Binder variants against an HxlR family transcriptional regulator from Acinetobacter

The binder covers a largely hydrophobic helical surface of this Acinetobacter HxlR family transcriptional regulator, together with a neighboring loop that carries basic side chains. It is a 93-residue minibinder that meets the target through its first two helices and the loop between them.

Target sequence: MKWIEATEQNCPIAQSLAIFGDRWTLLIIRNAFTGMRKFEHFQKSLGVTRHVLAERLSRLVEQGILEKQPYIDRQQRFEYVLTEKGRELLPILMAMVEWGVKWTEADPPNFNQLMG

Starting binder sequence: SSAPRGFVRAMERKAKELSDEIYATLRDYHARNGDGDFSGSFGKASWNAMAALYRFMVARAAYAASGGDPDKEADVDRAKDRLLRRIEELKAQ

All structures and outcomes described here are computed, and none has been checked by experiment. Target residues are always labeled as such, and all others belong to the binder. In the starting design, which is the first lead, W47, M50, L53, Y54 and M57 of helix 2 lie across a patch that includes target F33, L90, P91 and M94. Each variant is made from the current lead and compared with it.

Y54F+R86K is predicted to impair binding. Y54 lies against target P91, M94 and E98, and phenylalanine removes its hydroxyl, while R86 in helix 3 has no consistent partner on the target. The variant cannot be placed reliably, so a role for the hydroxyl is only an inference.

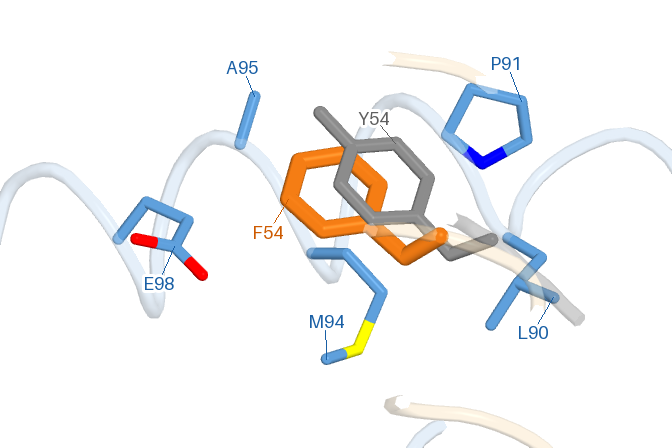
Y54F is shown with target P91, M94 and E98, with the old side chain in gray, the new one in orange and target residues in blue. Only one of the repeated predictions is pictured each time, with dashes for its possible hydrogen bonds; a bond that most other predictions lack is treated as absent in the text.

G36N+A51I is disfavored by the calculation. G36 in the loop makes no lasting contact, and A51 in helix 2 only grazes target M94. Reduced loop flexibility or an awkward branched side chain could be responsible, but no dependable bound structure emerges to distinguish them.

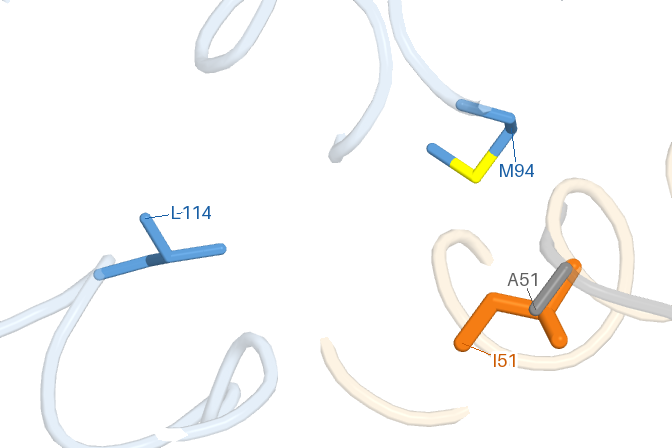
A51I is shown beside target M94 and L114.

R27D is expected to enhance affinity greatly and becomes the current lead. The arginine in helix 1 sits near the like charge of target R87, whereas aspartate forms a salt bridge with target R37. Exchanging repulsion for attraction plausibly explains the gain. H30 also acquires a hydrogen bond to target R37, and S46 one to the backbone of target F33, although D20 loses its salt bridge with target R87 and Y23 leaves target F33.

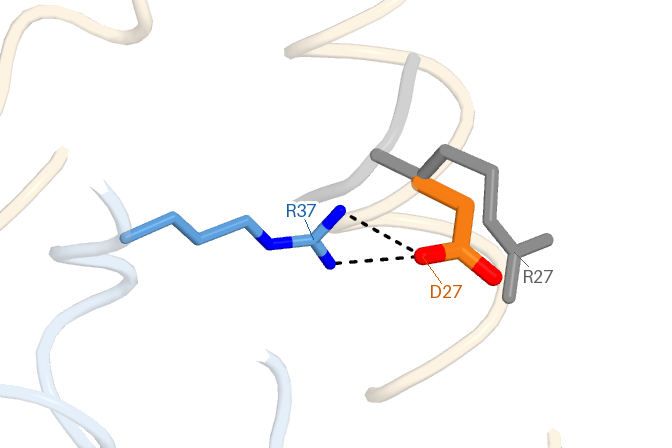
R27D is shown with target R37.

Y23F+D35I comes out far behind in the prediction. In helix 1, Y23 rests on target R87, and phenylalanine additionally reaches target F33 and L82. Loop residue 35 only brushes the target, near target K38, in either form. The hydrogen bonds just gained by H30 and S46 disappear, which, along with removing an acid near a basic loop, may outweigh the added packing.

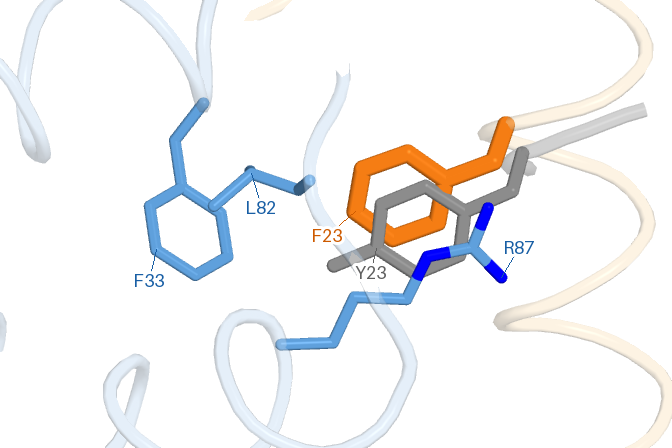
Y23F is shown among target F33, L82 and R87.

W47G+M50D is a much poorer predicted binder. In the current lead, W47 nestles among target R30, F33, T34, L93, M94, V97 and F111, and M50 covers target F33 and L90. The variant has no well-defined placement, probably because it both removes a large hydrophobic anchor and brings a charge to a nonpolar surface.

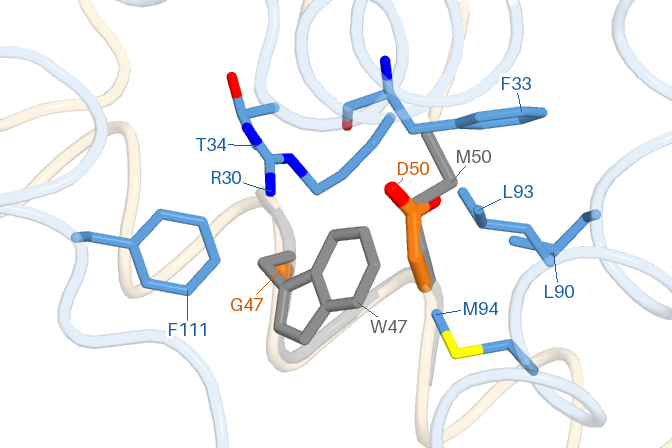
W47G+M50D is laid onto the pose of the current lead, near target F33, L90, M94 and F111.

Y23W+Y54I is expected to reduce affinity sharply. Tryptophan extends the contact with target R87 to target F33 and L82. Isoleucine keeps target P91 and M94 and adds target L90, but gives up the hydrogen bond from Y54 to target E98. That loss may contribute, even though R55 now pairs with the same glutamate.

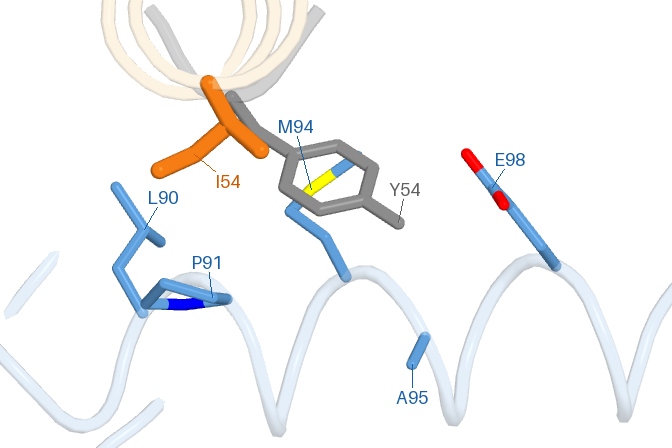
Y54I is shown with target L90, P91, M94 and E98.

L26F+D35N leaves predicted binding essentially unchanged and is not kept. L26 in helix 1 skims target G35 and R37, while phenylalanine settles on target T34 and G35. N35 turns a glancing contact with target K38 into a hydrogen bond. These gains may be offset by F38 parting from target H41.

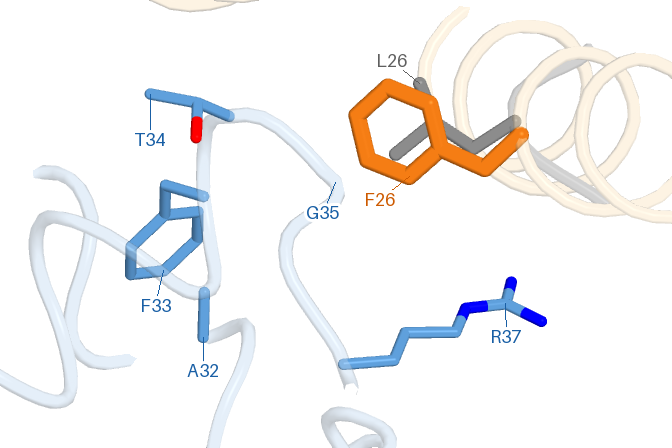
L26F is shown beside target T34, G35 and R37.

W47Y+Y54W is strongly disfavored by the calculation. It shrinks the ring in the hydrophobic pocket around target F33 and L93 and enlarges the one that bonds to target E98. No reliable complex is obtained, which suggests that aromatic character alone is insufficient at one or both positions.

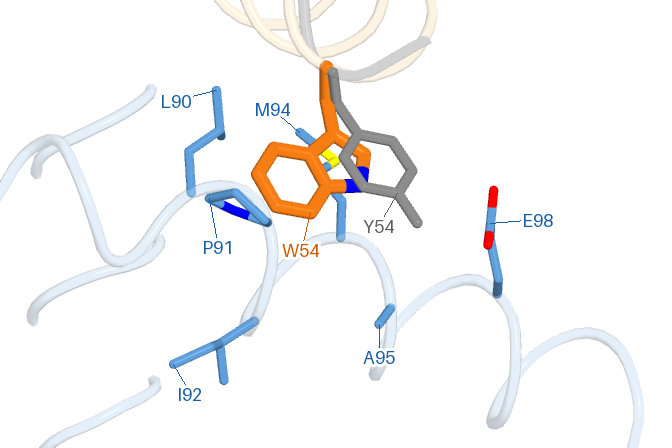
Y54W is superimposed on the pose of the current lead, near target P91, M94 and E98.

H30N+A51Y is predicted to improve binding, and both mutations are carried forward. Asparagine preserves the hydrogen bond from helix 1 to the backbone of target G35 and still touches target R37, though without bonding to it. Where alanine meets only target M94, tyrosine also reaches target E98, F111 and L114 and hydrogen bonds to the glutamate. This wider coverage is a likely contributor, but neither mutation is tested alone. Elsewhere, R55 pairs with target E98 and D35 bonds to target H41.

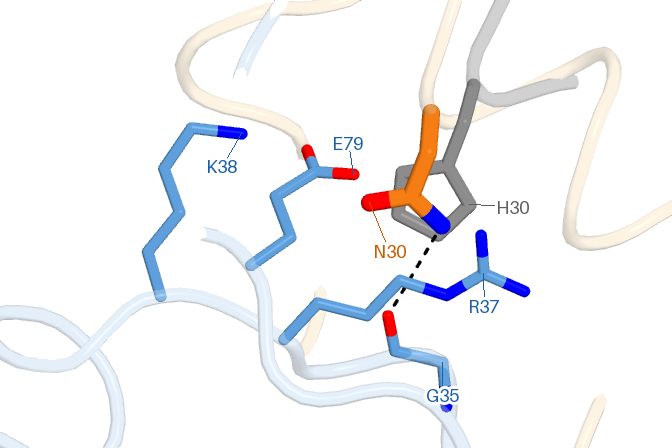
H30N is shown with target G35, R37, K38 and E79.

L26R is a far poorer predicted binder. Leucine rests on target G35, whereas arginine hydrogen bonds to the backbone of target A32 and F33. Meanwhile, N30 loses its bond to target G35 and D35 its bond to target H41. The long cationic side chain appears to disturb the fit along this basic edge of the site.

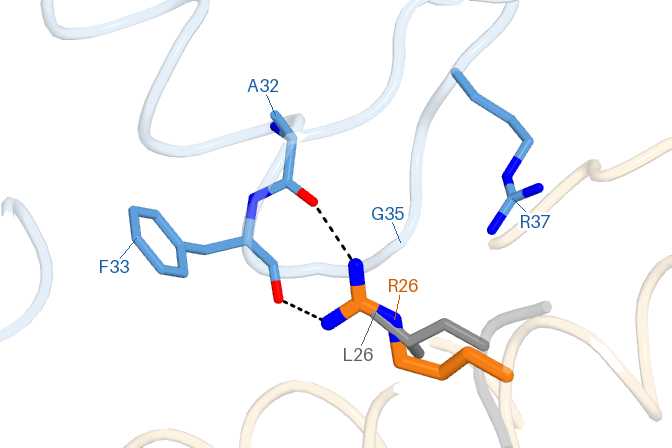
L26R is shown near target A32, F33, G35 and R37.

D27N+Y51F is predicted to impair binding severely. The salt bridge to target R37 gives way to a hydrogen bond from a neutral amide, and F51 retains only target M94, with no hydroxyl to offer target E98. D35 and F38 also lose hold of target H41. Either mutation could contribute to the decline.

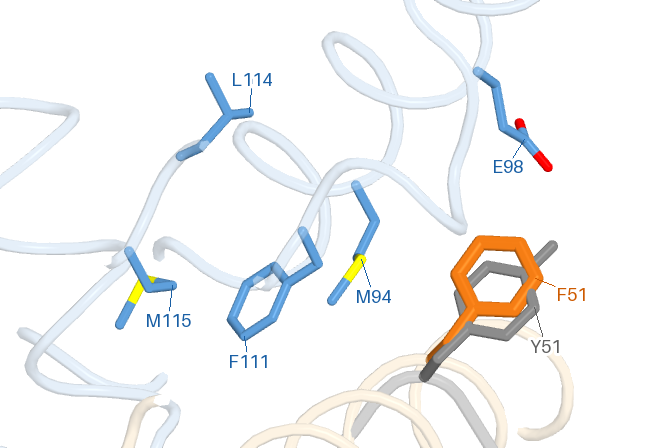
Y51F is shown with target M94, E98, F111 and L114.

Y23F+G34P comes out about level in the prediction, so the current lead stands. F23 adds target F33 to its contact with target R87. In the loop, proline keeps the backbone hydrogen bond to target K38 and also engages target Y71. G36 and D37 replace D35 and F38 against target H41, so the loop seems to rearrange without net benefit.

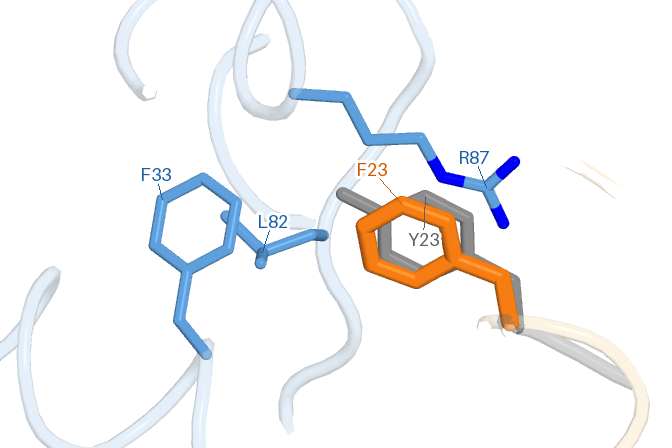
Y23F is shown beside target F33, L82 and R87.

Y23F+S46N is expected to reduce affinity substantially. F23 again touches target F33 and R87. In helix 2, S46 bonds to the backbone of target F33, while asparagine lies against target T34 and G35 without that bond, and N30 loses its contacts with target G35 and R37. Since Y23F is tolerated alongside G34P, crowding at position 46 is the likelier cause.

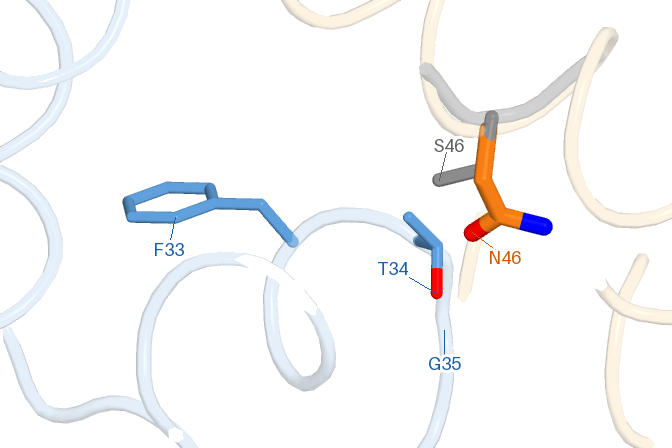
S46N is shown with target F33, T34 and G35.

S46H+Y51M falls far behind in the prediction. A ring replaces the small serine beside target T34, and methionine cannot reproduce the hydrogen bond from tyrosine to target E98. Both are plausible liabilities, but the placement of the variant is too uncertain to assign new contacts.

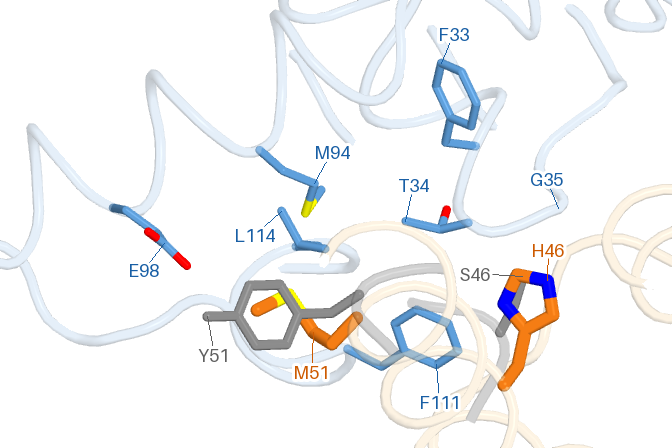
S46H+Y51M is shown with target F33, T34, M94 and E98.

Y54V is heavily disfavored by the calculation. Like isoleucine at this position, valine touches target L90, P91 and M94 but falls short of target E98, and L53 separates from target L90. This single mutation shows that the tyrosine matters, presumably through its reach and hydroxyl, although valine is also less suited to a helix.

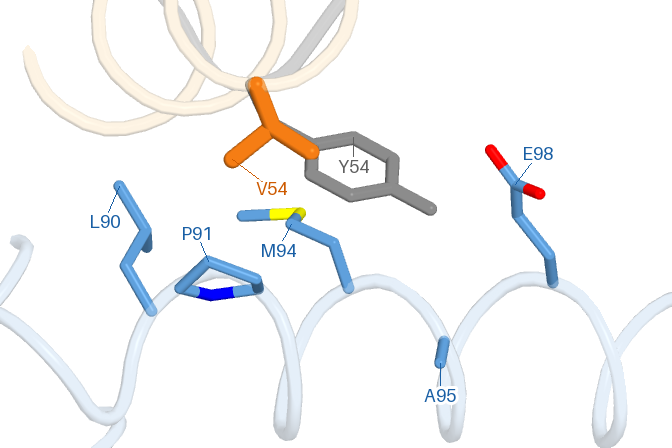
Y54V is shown among target L90, P91, M94 and E98.

D27T+R82Y is a poorer predicted binder. Threonine offers target R37 a hydrogen bond in place of the salt bridge, and residue 82 in helix 3 loses its marginal contact with target L114. As with D27N, the result is consistent with a preference for negative charge at position 27.

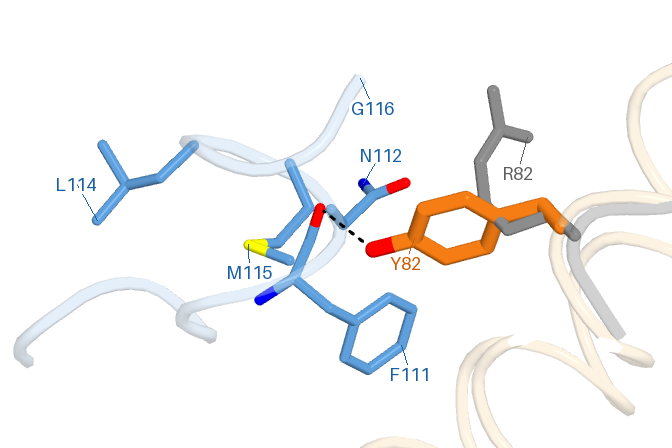
R82Y is shown with target F111, N112, L114 and M115.

G40P+N48I comes out ahead in the prediction and becomes the current lead. Neither helix 2 position has a persistent target contact before or after mutation, so direct contacts do not explain the gain. Proline may steady the start of the helix and the adjoining loop, where D35 trades target H41 for a salt bridge with target R74, the G36 backbone bonds to target H41, and F38 reaches target T34.

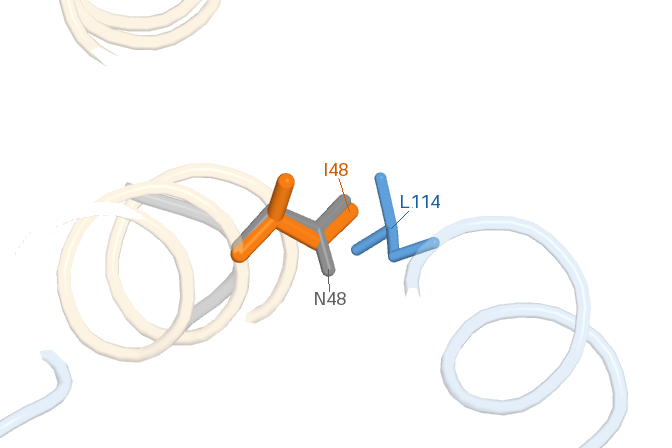
N48I is shown with target L114.

G34D+Y51F has little effect on predicted affinity and is not adopted. D34 lacks the backbone hydrogen bond that glycine makes to target K38. F51 loses the bond to target E98 but still lies against target M94 and E98, and adds target L114. A new salt bridge from D37 to target K44 may compensate for the one lost between D35 and target R74. The hydroxyl at position 51 thus seems dispensable in this setting.

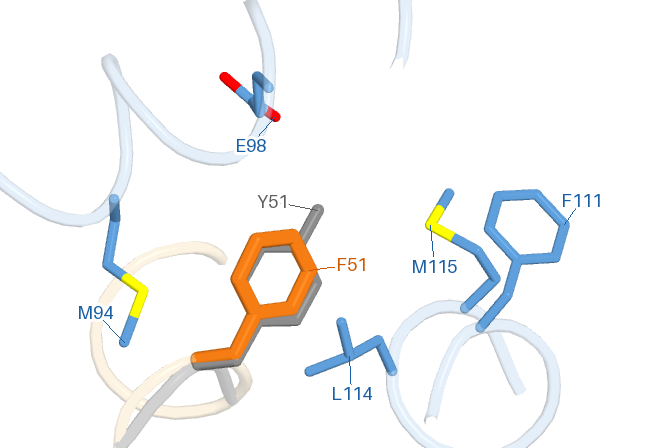
Y51F is shown beside target M94, E98 and L114.

S46R+R82E is predicted to impair binding markedly. Serine, which in the current lead bonds to the backbone of target T34, gives way to an arginine that bonds to the backbone of target F33 and spreads over target T34 and G35. N30 loses target G35 and R37, and G34 loses target K38. Residue 82 has no stable contact in either form, again pointing toward excess bulk at position 46.

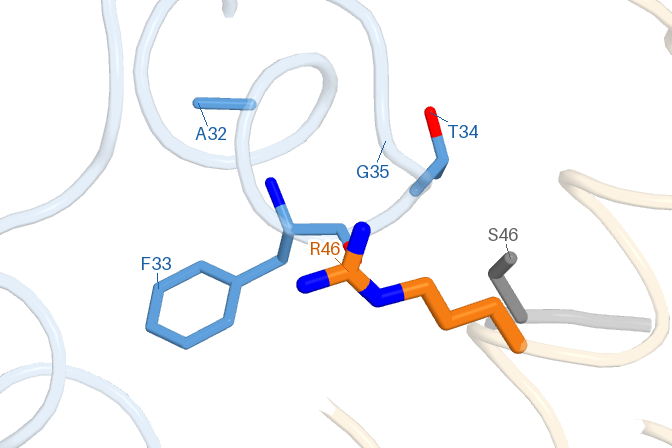
S46R is shown with target A32, F33, T34 and G35.

The best design overall carries R27D+H30N+G40P+N48I+A51Y. It is a far better predicted binder than the starting design, and its interface is modeled with confidence.

Final binder sequence: SSAPRGFVRAMERKAKELSDEIYATLDDYNARNGDGDFSPSFGKASWIAMYALYRFMVARAAYAASGGDPDKEADVDRAKDRLLRRIEELKAQ

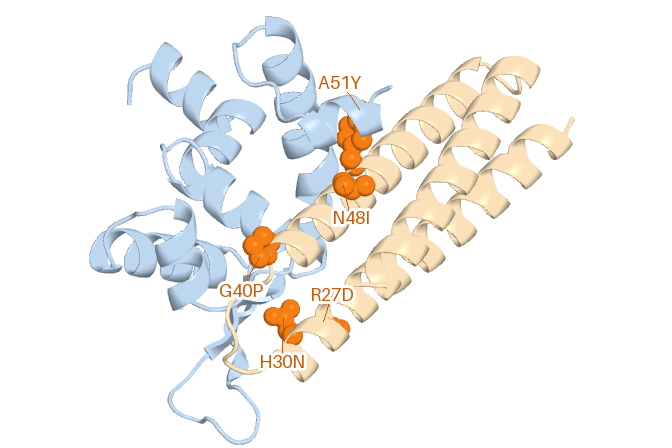
The final complex is shown with the target in pale blue, the binder in pale orange and the side chains that differ from the start as orange spheres.

Against this target, the predictions favor a hydrophobic helical face with polar contacts at its edges. W47 fills the pocket formed by target F33, L93, M94 and F111, while M50, L53 and M57 cover target L90 and P91. Tyrosine is preferred at position 54, where it spans nonpolar surface and bonds to target E98, supported by an aromatic ring at 51 and the positive charge of R55. Along the basic target loop, the calculations favor aspartate at 27 to pair with target R37, a side chain at 30 that bonds to the backbone of target G35, a nonpolar residue at 26 and a small serine at 46. P40 and I48 are favored as a pair, apparently indirectly.

The predictions argue against arginine at 26 or 27 and a short branched side chain at 54. On the less direct evidence of paired mutations, they also discourage neutralizing D27, enlarging S46, replacing W47 or putting a charge at 50. Added contacts bring no expected gain in affinity when they displace the hydrogen bond from position 30 to the backbone of the target loop.